Mutating a minibinder against Na(+)-translocating NADH-quinone reductase subunit B

Target sequence: MTIKELKKTFKQSQIPVQLLSQEGDIYLCQVDGKHLLRNNDASPAIFHSIGEAKETLGHHIAPHLQLVYSEAYDEMFHPEDKNQ

Starting binder: PSKAEIIRIIRELHEKKIRIIKEGGLPDEYANAERRKYSEFMARAESLSKKKLLRVQEKAEENVRQMASLARLNLEERAN

Structure prediction before any mutation:
């Protein structure tokens, strides 16, 4: 599904649009759990920030983006829960 | 398991993630982000607690499953 097709489809039906993080640095977009979002040349659409994705998808889709984080290595920076 | 065993498992999960990304036709930038973060982790791994290492392993296992799902969707859409 291309970005253009998503914009047409979203006008007719509000389908789930998930922005999927890879370690906080790069994002892919999954549509309706079934499609990887693509550029017009059929390459996977890549965003380097949530802001970039919102700007590209436009203000009709942007408020409905679901963010999914996949950040395994950031666990090394979380404080341990020691209860004292 | 020992810290060394946990770190070895995390390395194997990292290598599997890279393989999934490449074979699934996902963007090279996805692999580059994984390599960069893995390198930062390995620089600190010996100094982390077992508890923290197990959390990283658990999340890395989730990452592998998510990447496999994305790779599958990408390959299926190319075939259709």
């Amino acid at each position: 599904m291309t970005i253009k097709e998503l914009k047409k489809t979203f006008k007719q039906s509000q389908i789930p649009v998930q922005l999927l993080s890879q370690e906080g640095d790069i994002y892919l977009c999954q549509v309706d759990g079934k499609h990887l979002l693509r550029n017009n040349d059929a390459s996977p659409a890549i965003f380097h920030s949530i802001g970039e994705a919102k700007e590209t998808l436009g203000h009709h889709i942007a408020p409905h983006l679901q963010l999914v984080y996949s950040e395994a290595y950031d666990e090394m920076f979380h404080p341990e829960d020691k209860n004292q | 398991p020992s810290k060394a065993e946990i770190i070895r498992i995390i390395r194997e999960l990292h290598e599997k993630k890279i393989r999934i990304i490449k074979e699934g036709g996902l963007p090279d930038e996805y692999a580059n982000a994984e390599r960069r973060k893995y390198s930062e982790f390995m620089a600190r791994a010996e100094s982390l607690s077992k508890k923290k290492l197990l959390r990283v392993q658990e999340k890395a296992e989730e990452n592998v499953r998510q990447m496999a799902s994305l790779a599958r969707l990408n390959l299926e859409e190319r075939a259709n």

The target is Na(+)-translocating NADH-quinone reductase subunit B from Gammaproteobacteria, possibly just one domain of it. The site includes a target helix from Ala72 to Phe77, mixing greasy and acidic side chains, and strands carrying Leu20, Gln22, Ile26, Leu28 and Leu36. The 80-residue binder meets these and nearby loops mainly through its helices 2 and 3. All structures and outcomes here are computed, not measured. Mutations are always in the binder, and each variant is built on and compared with the current lead, initially the starting design.

1. A33Q, in helix 2, leaves predicted binding about unchanged. Alanine only grazes target Gln22 and Ile26, while glutamine rests against target Glu23 and Ile26 and hydrogen bonds to the Glu23 backbone. Other hydrogen bonds appear, but the one from binder Lys17 to target Tyr73 goes, so gains and losses may cancel. The starting design remains the current lead.

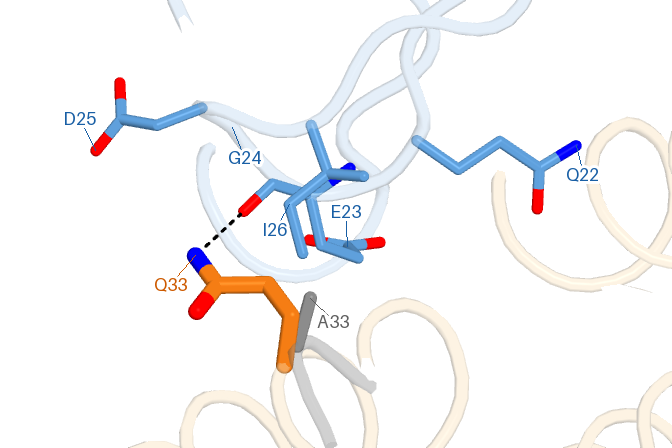
A33Q beside target Gln22 to Ile26, with the old side chain gray, the new one orange and target residues blue. Here and below, any dashes link polar atoms that lie close in one sampled model; the text goes by what most predictions agree on, which may be fewer bonds.

2. M67F, in helix 3, is predicted to bind worse and is dropped. Methionine makes only marginal contact with target Gln22. The phenylalanine variant cannot be placed reliably on the target, so a poor fit for the rigid ring is only a guess.

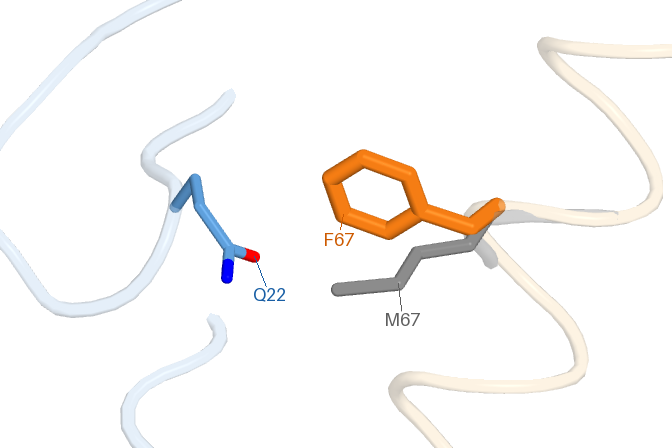
M67F with target Gln22.

3. A33Q/V56I is predicted to be advantageous and becomes the current lead. Binder Gln33 replaces alanine's light touch with hydrogen bonds to the backbone of target Gln22, Asp25 and Ile26. In helix 3, Ile56 keeps valine's contact with target Tyr73 and also reaches Glu75. Since A33Q alone was neutral, the larger isoleucine seems to matter, either by itself or together with the glutamine.

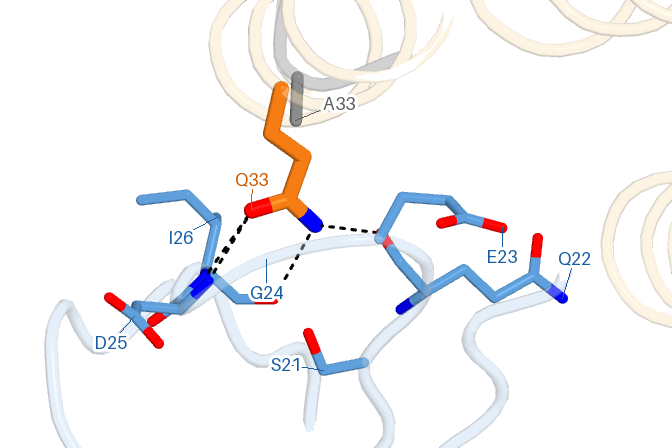
A33Q with target residues Ser21 to Ile26.

4. N63F, in helix 3, is predicted to be severely damaging and is discarded. Asparagine hydrogen bonds with target Gln22 and Ser70; phenylalanine touches both but bonds to neither. Binder Lys17 and Gln33 also lose their bonds to target Gln22, suggesting that the ring disrupts a polar network.

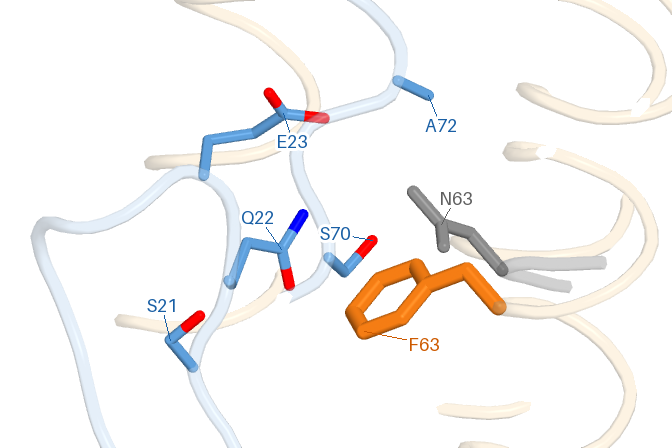
N63F among target Gln22, Glu23, Ser70 and Ala72.

5. With L70P, predicted binding is greatly reduced, and the current lead stands. Leucine lies against target Leu20, whereas the proline variant yields no dependable model of the complex. Proline lacks the backbone NH a helix relies on, so it may distort helix 3 as well as remove a hydrophobic contact.

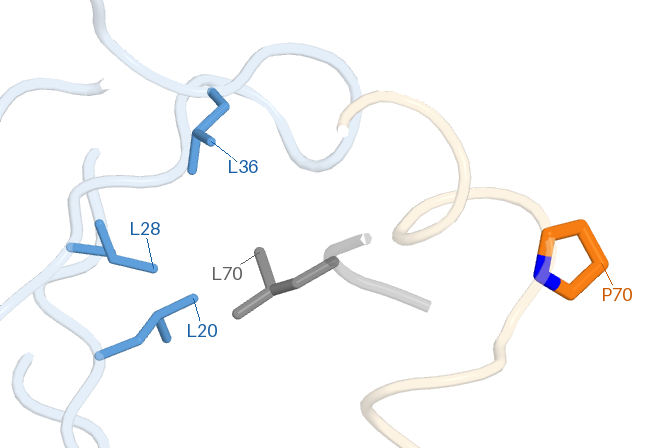
L70P, laid onto the earlier design's pose, with target Leu20, Leu28 and Leu36.

6. K59F/A60Y, in helix 3, is far inferior by the score and is not kept. Binder Lys59 had touched target Ala72 and formed a salt bridge with Glu75, while binder Ala60 just brushed Ala72. The variant's placement is uncertain. Lost charge pairing or crowding by the rings could be responsible, and neither mutation can be singled out.

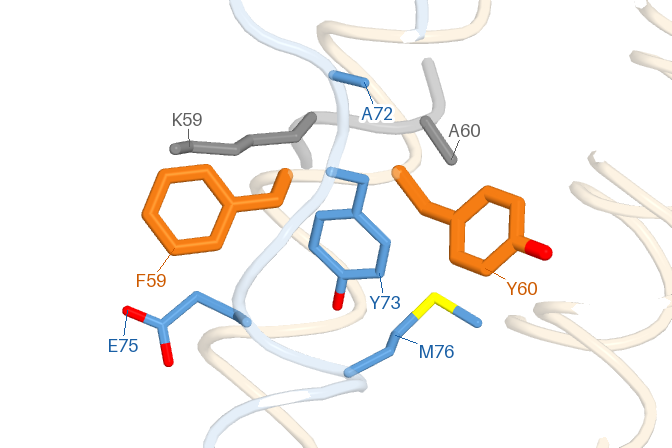
K59F/A60Y with target Ala72, Tyr73, Glu75 and Met76.

7. Y30M, in helix 2, improves predicted binding and joins the current lead. Tyrosine hydrogen bonds to the backbone of target Leu20 and contacts Ile26, Tyr27 and Leu28. Methionine gives up that bond and sits against target Gln22, Ile26 and Leu28, while binder Asn63 gains a hydrogen bond to Gln22. A flexible, nonpolar chain may fit this strand surface more comfortably than a ring.

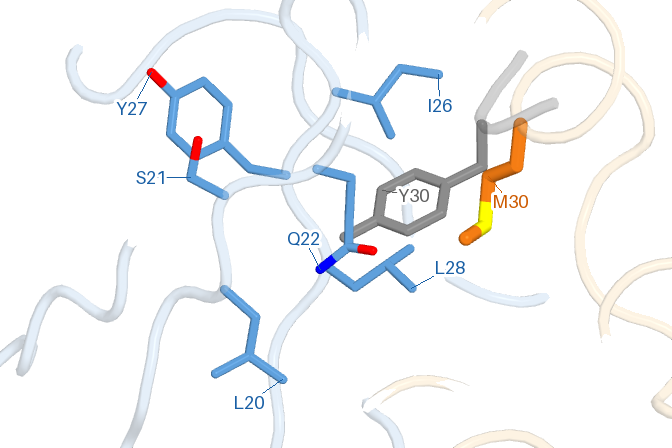
Y30M with target Leu20, Gln22, Ile26, Tyr27 and Leu28.

8. L70R is expected to hurt, so leucine stays. In the current lead it touches target Leu20 and Gln30. Arginine keeps the Leu20 contact and hydrogen bonds to target Gln22, but binder Asn63 loses its own bond to that residue. The arginine may be competing for a partner while bringing charge to a greasy spot.

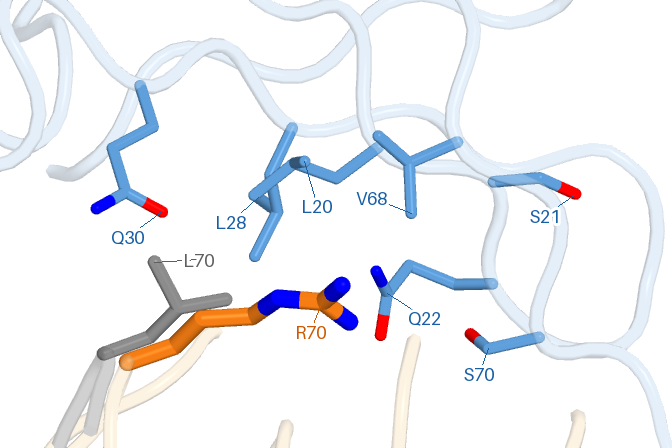
L70R near target Leu20, Gln22, Leu28 and Gln30.

9. R55N, in helix 3, is predicted to be tolerated, with no gain, and is not adopted. Arginine's salt bridge to target Glu75 becomes a hydrogen bond from asparagine. A neutral polar contact apparently serves about as well as a charged one here.

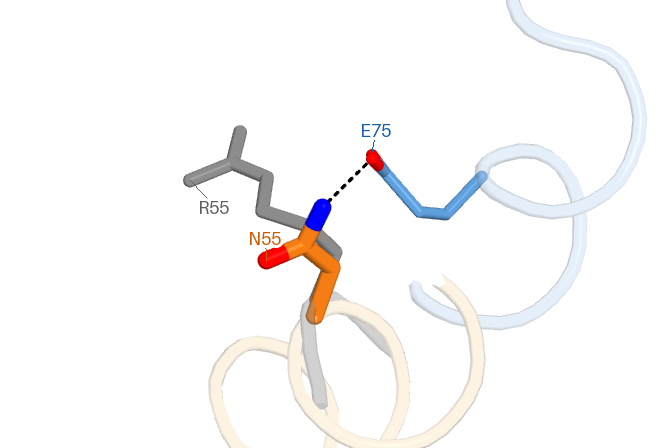
R55N with target Glu75.

10. E34V, in helix 2, reduces predicted binding and is set aside. Glutamate sits close to the like charge of target Glu23, but it also leans on target Tyr73 and hydrogen bonds to it. Valine touches Glu23 and loses Tyr73. The tyrosine interaction seems to be worth more than relief from the repulsion.

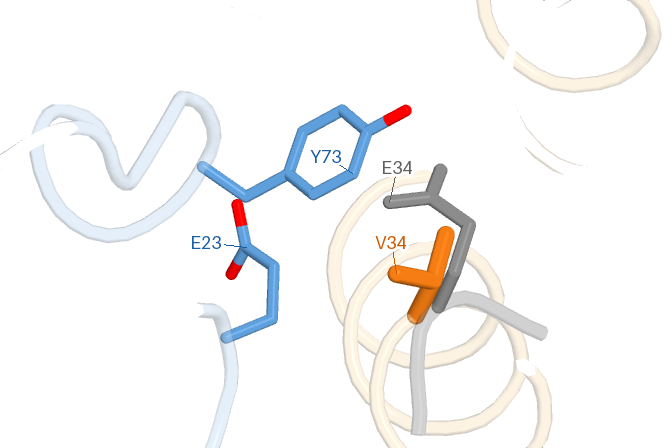
E34V with target Glu23 and Tyr73.

11. Y38I, also in helix 2, is predicted to bind much worse and is rejected. The binder's tyrosine rests against target Tyr73, which isoleucine scarcely reaches. Binder Glu34 loses its hold on that ring too, and new contacts from binder His14 do not compensate. The large aromatic side chain probably helps seat target Tyr73.

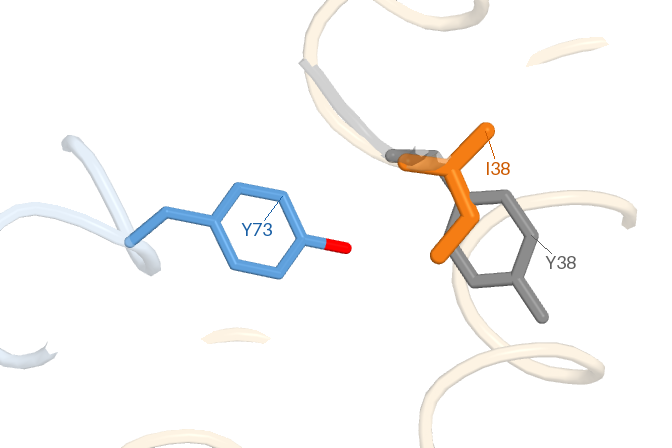
Y38I with target Tyr73.

12. A60L is superior by the score and is carried into the current lead. Where alanine hardly reached target Ala72, leucine nestles against both Ala72 and Tyr73, probably filling spare room beside the target helix. Tyrosine here was part of a far worse variant, but it is bulkier and came with K59F.

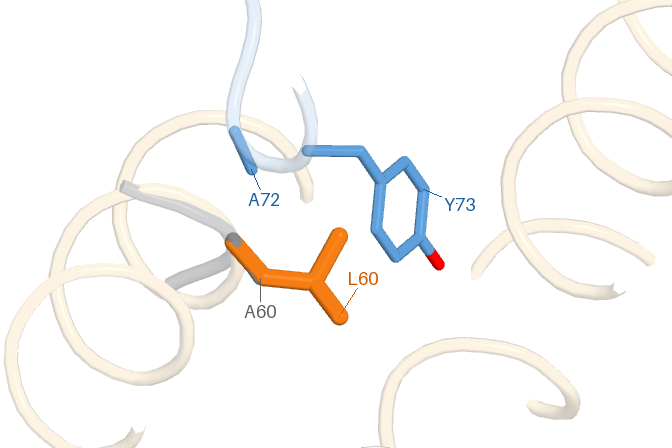
A60L with target Ala72 and Tyr73.

13. R35Y, in helix 2, makes no appreciable difference to predicted binding and is left out. Neither side chain has a lasting contact with the target, which probably explains the indifference.

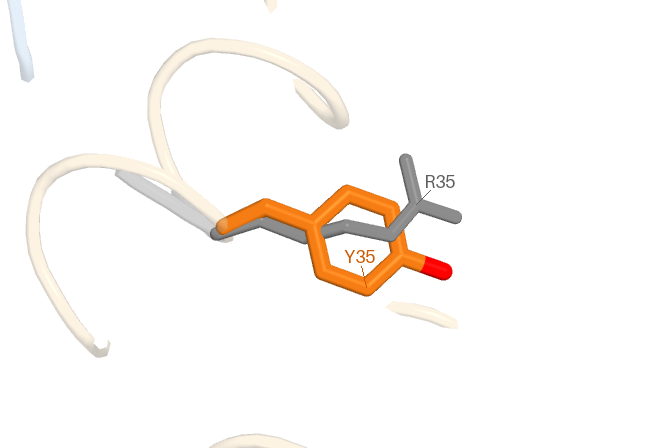
R35Y, with no target residue close enough to be drawn.

14. M30Y, which restores the original residue, is predicted to be damaging, so methionine stays. Both side chains touch target Ile26 and Leu28, and tyrosine regains its bond to the Leu20 backbone. However, binder Asn63 loses its bond to target Gln22, and binder Leu60 parts from target Ala72. As in variant 7, the fit of the surrounding interface seems to outweigh tyrosine's hydrogen bond.

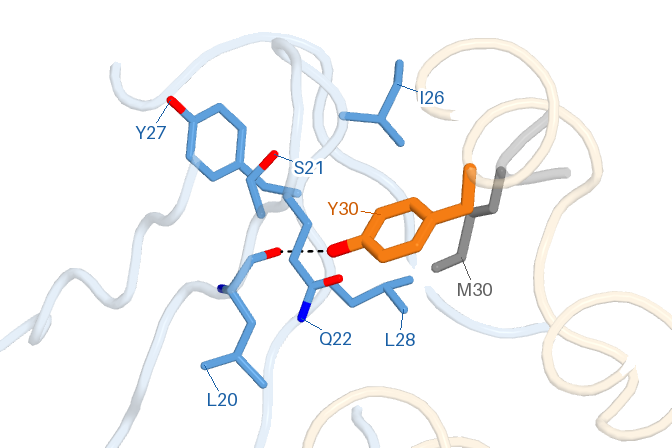
M30Y with target Leu20, Gln22, Ile26, Tyr27 and Leu28.

15. For the loop mutations L26F/L48F, predicted binding is essentially unchanged, and neither is kept. Binder Leu26 only skims target Leu36, whereas Phe26 contacts target Leu28, Leu36 and Pro44. Position 48 touches target Met76 either way. Binder Pro27 and Arg44 lose contact with target Pro44 and Phe77 respectively, which may offset the added packing.

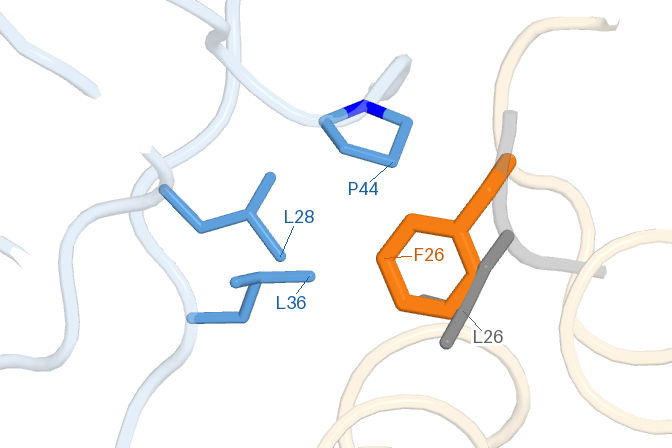
L26F with target Leu28, Leu36 and Pro44.

16. H14M/L73E is expected to hurt and is not taken forward. Position 14, in helix 1, stays at the fringe of target Tyr73. In helix 3, binder Glu73 keeps leucine's contact with target Lys34 and adds a hydrogen bond to His35. Meanwhile, binder Asn63 and Gln66 lose bonds to target Gln22, and binder Arg55 loses its salt bridge to target Glu75. These losses may explain the result, but cannot be assigned to either mutation.

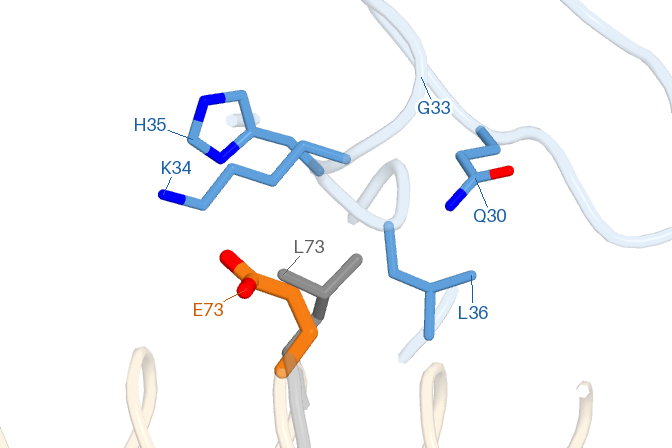
L73E near target Gln30, Lys34, His35 and Leu36.

The best design overall is variant 12, which carries Y30M/A33Q/V56I/A60L. It is predicted to bind far better than the start, and its interface is modelled with confidence.

Final binder: PSKAEIIRIIRELHEKKIRIIKEGGLPDEMANQERRKYSEFMARAESLSKKKLLRIQEKLEENVRQMASLARLNLEERAN

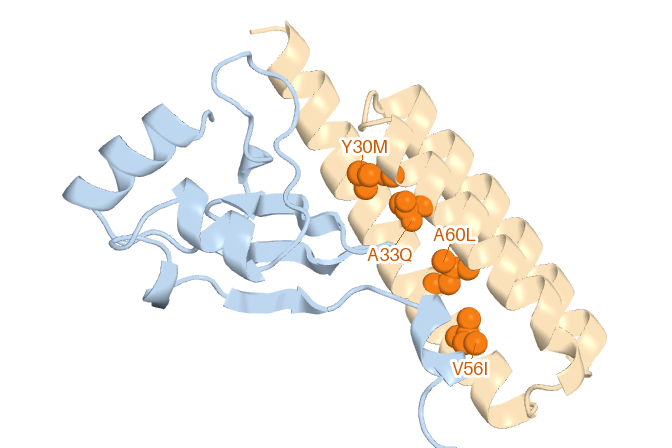
The whole final complex, with the target pale blue, the binder pale orange and side chains that differ from the start as orange spheres.

The predictions favor a binder that closely surrounds target Tyr73, with an aromatic residue at binder position 38, a hydrogen-bonding glutamate at 34 and leucine at 60. Binder Lys37 and Phe41 also contact this ring but were never varied. Target Glu75 is met by binder Ile56, Lys59 and a polar residue at 55, where arginine and asparagine do about equally well.

Along the target strands, the predictions favor methionine at binder position 30 against target Ile26 and Leu28, leucine at 70 against target Leu20, and asparagine at 63 bonding to target Gln22. Binder Gln33 is part of a gain only alongside Ile56.

They argue against proline or arginine at binder position 70, phenylalanine at 63 or 67, and the K59F/A60Y and H14M/L73E pairs. Also avoid short, branched side chains at 34 or 38 that let go of target Tyr73. A new hydrogen bond or extra packing does not guarantee better predicted binding, so check what is lost elsewhere.